# A nanobody against NADPH-dependent 7-cyano-7-deazaguanine reductase

This site on NADPH-dependent 7-cyano-7-deazaguanine reductase from Sulfurovum sp. posed a mixed chemical problem. Aromatic rings, which favor burial, lay among charged side chains and loop backbone, which need polar partners when they lose their water.

Target sequence: MKYGEKEIQEFDINAEENFWPNEHEKNYTINIELPEFMCLCPRSGYPDFAIMKLSYVPDKKVIELKALKLYINSFMYRHISHENSANEIFDALYSQLEPKSMKLIADFNPRGNVHTVIEIDSETF

Starting nanobody: QLQLVESGGGLVQAGGSMRLSCAASRNTDFGLAGWHRQAPGKQRELVAKINRGRTSYADSVKGRFTISRDNTKNTVYLQMNSLKVEDTAVYYCAAKDARTQETYWGQGTQVTVSS

Folding the sequences together gives this model.
């Protein structure tokens, strides 16, 4: 196991200290950009890089930013496709935050003249 | 296979009321749910949606239609009041699995408003 890999792989986004209570009843949008997402291609093992853009309207909880960073970094040594990483991240965050709405854009760096942008939105059919 | 089944459609006089129901065939954690409609010769349009208590309505039905949800029955309702002839359409229920983000559609139920 590489240096730091165990701590990243064992991070539990579900732990309650990873969230703060939302003190506001009004609707407001939190926009967070995580520009250094990395995972490994499941076929080639080469690194895949992305800018992750998270937008949500909180209900009862707000995610703590250090926790979010640790969670996103937990993918660094994961062999996972673009589509699966984006969907896994969305589903985990949506389940824990229980937000009024959430959107994730995973904008992967081009590879072989293909540019993949994955968008998952809780508010569209 | 998960199915959404609409009921409650039919014929109603203008000014009347009607409630549509949409039941899921098994217990599923839906996030977003809603109703769409398609009048003859027109494209399908969103009528109302609900997600975790938050509701949104098309301008044409605001104040007349109410969407609601009973999670214990896996059912989404559309209460339609002060019905107008232009509300005549096939109404489709839609619901999105909160875990997979997959959208499921019902078969549609006809609502006909006569003057």
């Amino acid at each position: 196991m590489k240096y730091g890999e165990k701590e990243i792989q064992e991070f539990d986004i579900n732990a309650e200290e990873n969230f703060w209570p939302n003190e506001h009843e009004k609707n407001y949008t939190i926009n967070i950009e995580l520009p250094e997402f990395m995972c490994l291609c499941p076929r080639s093992g080469y690194p895949d890089f992305a800018i992750m853009k998270l937008s949500y309207v909180p209900d009862k909880k707000v995610i703590e930013l250090k926790a979010l960073k640790l969670y996103i970094n937990s993918f660094m040594y994961r062999h996972i496709s673009h589509e699966n990483s984006a969907n896994e991240i969305f589903d985990a965050l949506y389940s824990q935050l229980e937000p009024k709405s959430m959107k994730l854009i995973a904008d992967f760096n081009p590879r072989g003249n293909v540019h993949t942008v994955i968008e998952i939105d809780s508010e569209t059919f | 296979q998960l199915q959404l089944v609409e009921s409650g459609g039919g014929l109603v006089q203008a000014g009347g009321s009607m409630r549509l129901s949409c039941a899921a065939s098994r217990n599923t954690d839906f996030g977003l749910a809603g109703w769409h409609r398609q009048a003859p010769g027109k494209q399908r349009e969103l009528v109302a949606k609900i997600n975790r208590g938050r509701t949104s309505y098309a301008d044409s039905v605001k104040g007349r239609f109410t969407i609601s949800r009973d999670n214990t029955k896996n059912t989404v309702y559309l209460q339609m009041n002060s019905l107008k002839v232009e509300d005549t359409a096939v109404y489709y229920c839609a619901a999105k699995d909160a875990r997979t983000q997959e959208t499921y559609w019902g078969q549609g139920t006809q609502v006909t408003v006569s003057s």

All structures and binding effects described here were computed, and none was measured in a laboratory. Residues are numbered sequentially along each chain, without an antibody scheme. Each round was compared with the parent, the best design up to that point.

## CDR contacts around the target's C-terminal end

Round 1 made Leu32Asn in CDR1, where leucine lay against target Glu123, Thr124 and Phe125. The substitution was predicted to be damaging. The nanobody could no longer be placed reliably, perhaps because a polar amide made a poor cover for the phenyl ring.

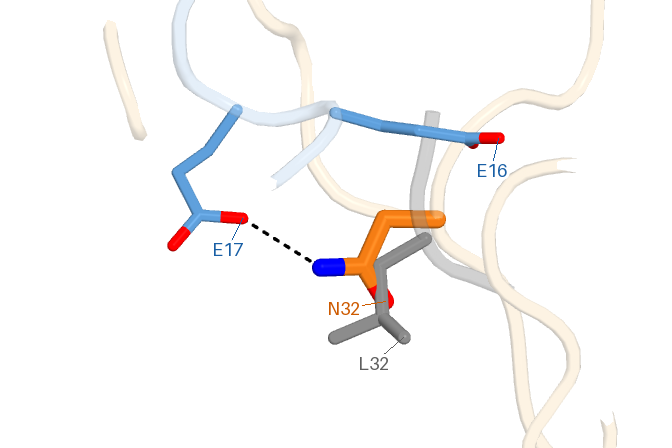
Leu32Asn with the binders superposed, showing the old side chain in gray, the new one in orange, and target Glu16 and Glu17 in blue. Here and below, any dashes link polar atoms that lie close in one sampled model; only those that persist from model to model count as bonds in the text.

In round 2, Arg54Asp replaced a CDR2 arginine that rested on target Lys100. This was predicted to be damaging, and no dependable binding mode emerged. Although aspartate complements lysine in charge, it may have been too short here, or repelled by nearby target acids.

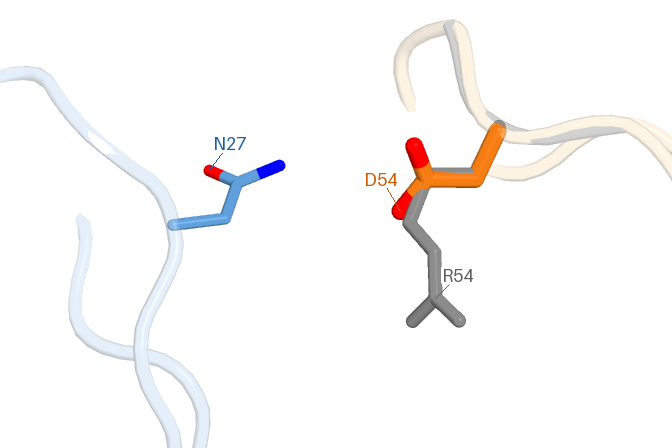
Arg54Asp with the binders superposed, showing target Asn27.

Round 3 tested Lys96Arg in CDR3. The lysine hydrogen-bonded to the backbone of target Asp121 and Thr124 and leaned against the latter. Arginine was predicted to be damaging and left the docking uncertain, which suggested that positive charge alone was insufficient.

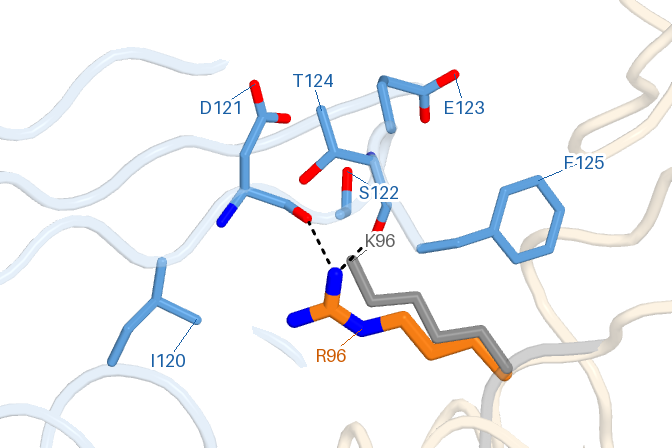
Lys96Arg beside target residues Ile120 through Phe125.

Lys96His, in round 4, exchanged the same backbone-binding lysine for a ring. The prediction was that this was damaging. No reliable complex resulted, plausibly because histidine, shorter and mostly neutral, could not serve the same carbonyls.

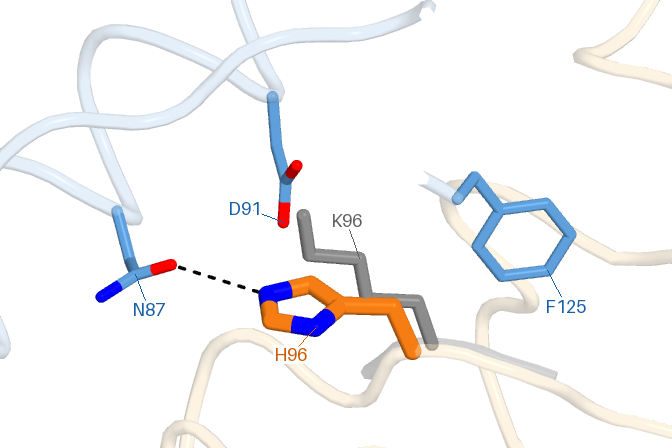
Lys96His with the binders superposed, showing target Asn87, Asp91 and Phe125.

Round 5 offered that stretch of target backbone an amide through Lys96Asn. It was predicted to be damaging, with the binder's position unresolved. Together, these replacements suggested a need for both lysine's reach and its compact charged tip.

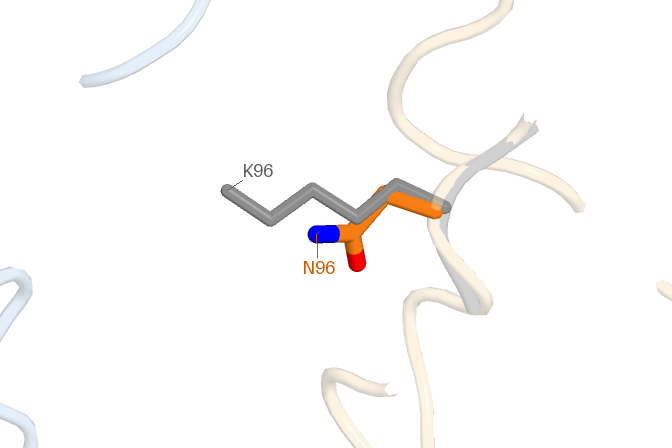
Lys96Asn with the binders superposed and no target residue close enough to draw.

## CDR2 and the surface near target Lys100

Round 6 introduced Arg52Lys, where the binder's arginine only grazed target Glu98 and Pro99. The change was predicted to be advantageous and was carried forward. Lys52 formed a salt bridge with target Asp59 and a hydrogen bond to the backbone of target Glu98. Since charge was conserved, the gain probably came from a better geometric fit.

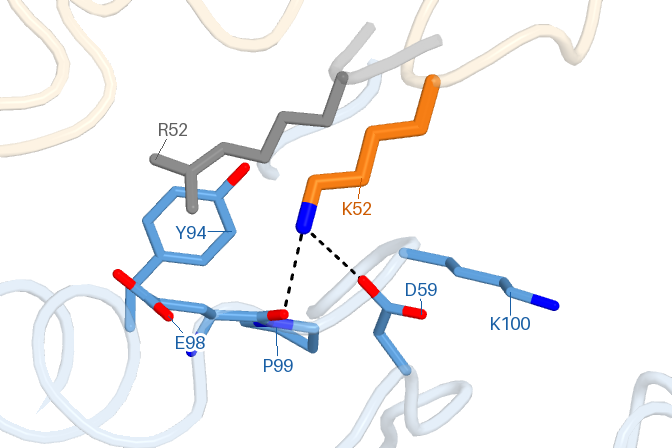
Arg52Lys with target Asp59, Tyr94, Glu98, Pro99 and Lys100.

Next door, Gly53Asp in round 7 replaced a glycine with no consistent target contact. Predicted to be advantageous, it joined the parent. Asp53 formed a salt bridge with target Lys100, and binder Lys52 settled against target Asp59. Binder Arg54, however, gave up a hydrogen bond to the target's Lys100 backbone and a salt bridge with its Glu123. The new contacts may have outweighed those losses in this parent.

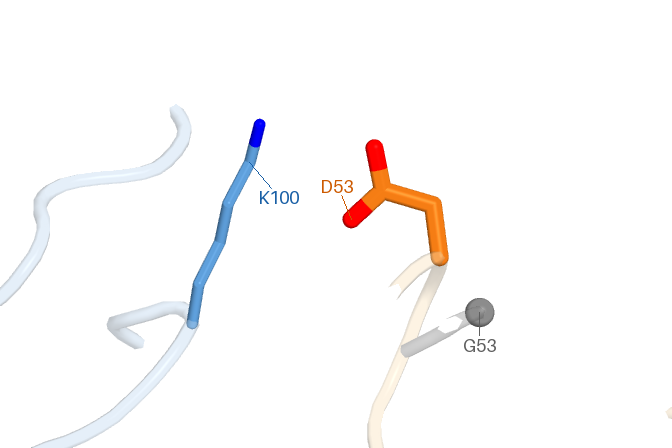
Gly53Asp with target Lys100.

## The target helix and Phe125

Round 8 tried Gln101Arg in CDR3, where glutamine lay on target Phe90. It was predicted to be tolerated, with no clear change, and was not adopted. Arginine retained Phe90, reached target Ile120, hydrogen-bonded to target Asn87 and formed a salt bridge with target Asp91. Binder Asp53 also gained packing against target Lys100. Losses elsewhere possibly offset this: binder Leu46 and Lys96 came off target Phe125, and binder Lys52 lost its packing against target Asp59.

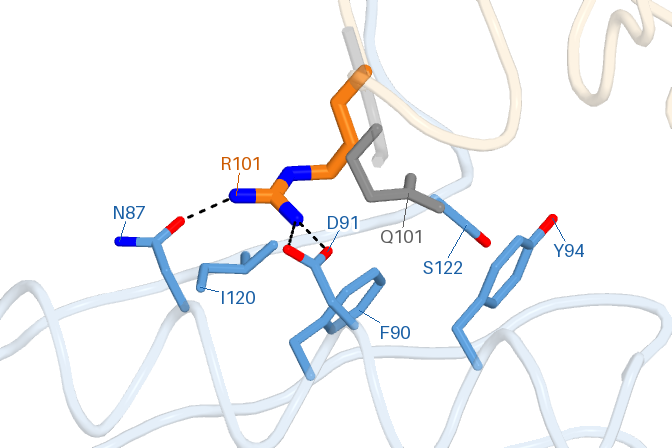
Gln101Arg with target Asn87, Phe90, Asp91 and Ile120.

In round 9, Ala33Leu enlarged a CDR1 residue that brushed target Phe125. The larger side chain was predicted to be damaging and engaged the ring no better. Binder Trp105 gained contact with Phe125 and binder Arg54 recovered its polar bonds. Meanwhile, the binder lost Asp53's salt bridge, Lys52's packing against target Asp59 and Lys96's against target Phe125. The extra bulk seemed to shift the interface.

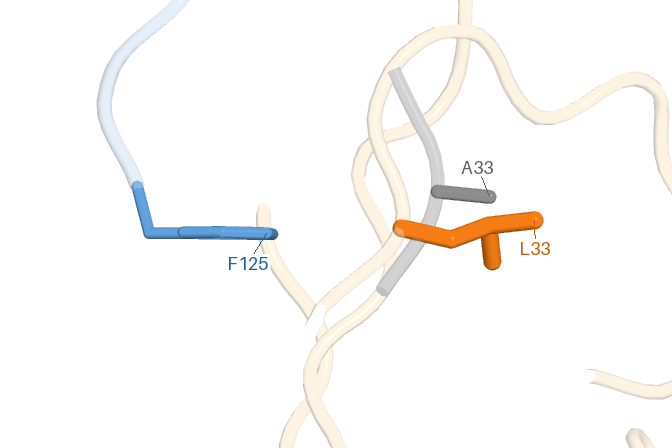
Ala33Leu with target Phe125.

Round 10 made Thr100Asn in CDR3, at a threonine in marginal contact with target Asp91. This substitution was predicted to be advantageous and was kept, giving an Arg52Lys/Gly53Asp/Thr100Asn parent. Asparagine's contact was equally marginal, so the contacts did not explain the gain.

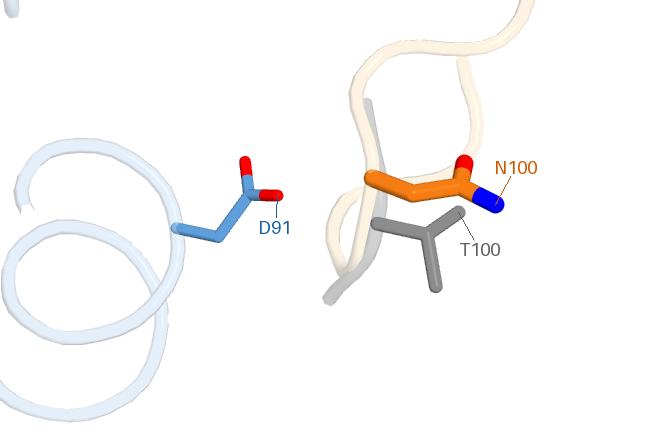
Thr100Asn with target Asp91.

Round 11 applied Gln101Arg to this new parent, whose glutamine still rested on target Phe90. Here it was predicted to be severely damaging. Arginine made the same contacts as in round 8, while binder Leu46 left target Phe125, binder Asn51 lost a hydrogen bond to target Tyr94, and binder Lys52 lost its packing against target Asp59. The parents differed only at position 100, so the neighboring asparagine may have changed how the loop accommodated arginine.

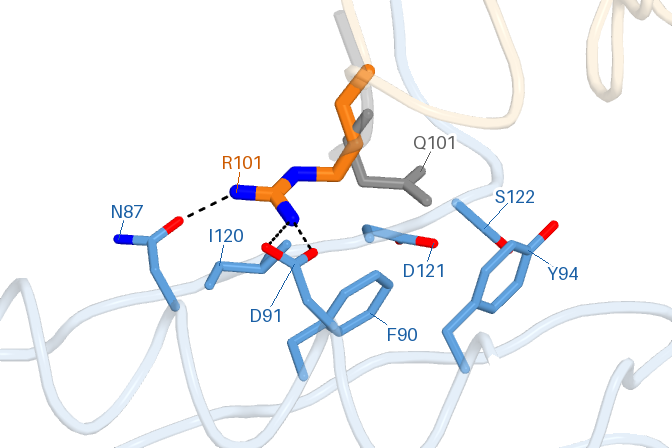
Gln101Arg with target Asn87, Phe90, Asp91, Tyr94 and Ile120.

## Polar residues facing target Lys100 and Phe90

Asp53Gly, in round 12, removed the CDR2 side chain that paired with target Lys100. The reversion was predicted to be tolerated, about level with the parent, which kept Asp53. Glycine found no lasting partner. The binder also lost Asn51's bond to target Tyr94 and Lys52's packing against target Asp59 and Lys100. Despite the gain in round 7, the salt bridge appeared dispensable in this background.

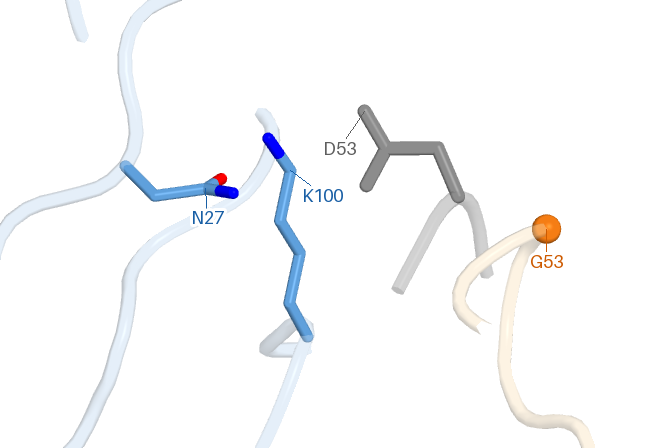
Asp53Gly with target Asn27 and Lys100.

Round 13 shortened the CDR3 glutamine lying on target Phe90 through Gln101Ser. Serine was predicted to be damaging. It kept that contact and hydrogen-bonded to target Asp91, and binder Arg54 regained its polar bonds. However, binder Asn51 lost its bond to target Tyr94 and its packing against target Glu123, while binder Lys52 again lost packing against target Asp59. As with arginine, engaging Asp91 may have come at the expense of CDR2's fit.

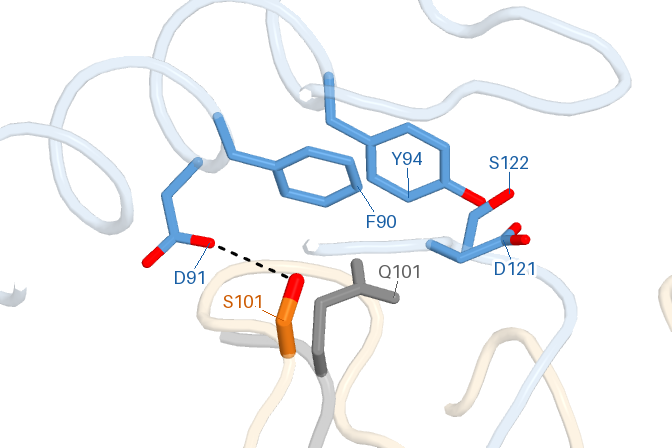
Gln101Ser with target Phe90, Asp91 and Tyr94.

## CDR3 and CDR1 beside target Phe125

Round 14 revisited Lys96Asn. In this parent, the lysine bonded to the backbone of target Asp121 and Thr124 and lay against target Phe125. The substitution was predicted to be highly damaging, and no trustworthy arrangement was found. The gains elsewhere apparently could not compensate for losing this lysine.

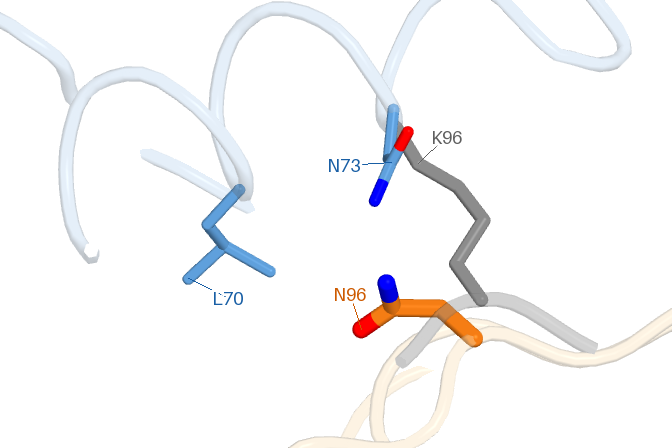
Lys96Asn with the binders superposed, showing target Leu70 and Asn73.

In round 15, Gly34Pro altered a CDR1 glycine in faint contact with target Phe125. Proline was predicted to be very damaging, leaving the complex ill defined. Its ring may have distorted the binder's backbone or taken space needed by Phe125.

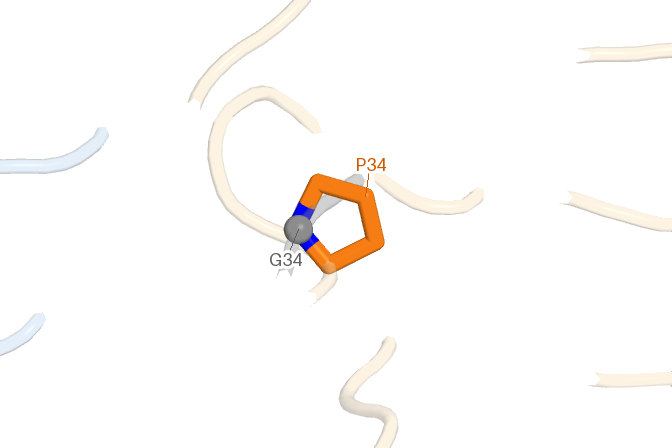
Gly34Pro with the binders superposed and no target residue close enough to draw.

Round 16 placed Leu32His at the CDR1 leucine covering target Glu123, Thr124 and Phe125. It was predicted to be strongly damaging and yielded no credible placement. Like asparagine, histidine probably brought polarity and an unsuitable shape to a spot that favored an aliphatic side chain.

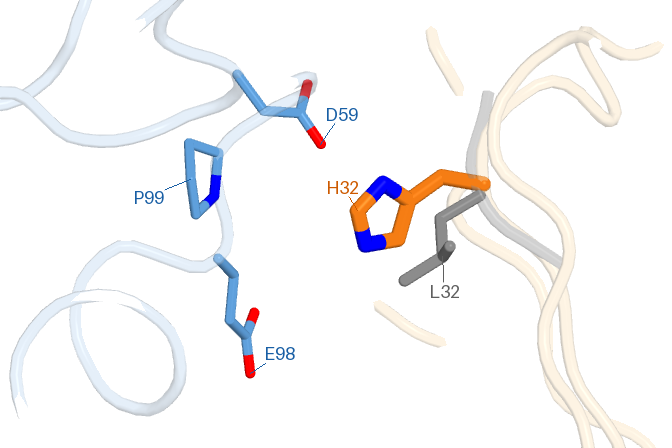
Leu32His with the binders superposed, showing target Asp59, Glu98 and Pro99.

## The whole interface

The best design was Arg52Lys/Gly53Asp/Thr100Asn. It was predicted to be far better than the starting nanobody, although its interface was modelled with only moderate confidence.

Final nanobody: QLQLVESGGGLVQAGGSMRLSCAASRNTDFGLAGWHRQAPGKQRELVAKINKDRTSYADSVKGRFTISRDNTKNTVYLQMNSLKVEDTAVYYCAAKDARNQETYWGQGTQVTVSS

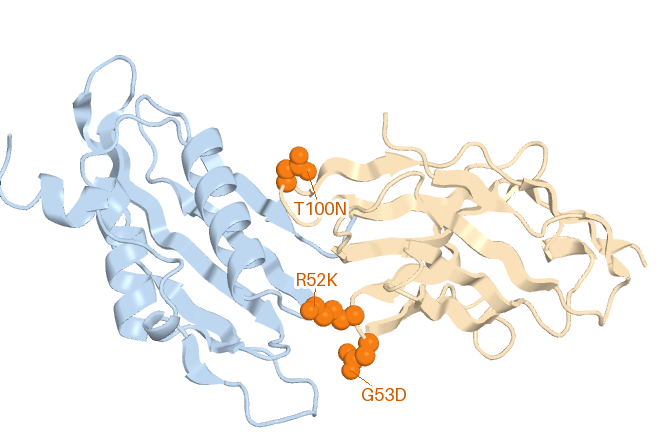
The final complex, with the target pale blue, the binder pale orange and the side chains that differ from the start as orange spheres.

The predictions favored a binder that enclosed target Phe125 and held the adjoining backbone. Binder Leu32, His36, Leu46, Ala94, Lys96 and Thr103 surrounded that residue, while Lys49 and Lys96 supplied backbone hydrogen bonds. Of these positions only 32 and 96 were varied, and they preferred nonpolar leucine and long, charged lysine, respectively.

In CDR2, the predictions favored lysine at 52 facing target Asp59 and arginine over aspartate at 54, while aspartate at 53 was helpful or neutral depending on the parent. In CDR3, they favored asparagine at 100 and retaining glutamine at 101 against target Phe90. They argued against polar residues at 32, bulk at 33, proline at 34, replacements for Lys96, and new local bonds gained at the cost of contacts elsewhere.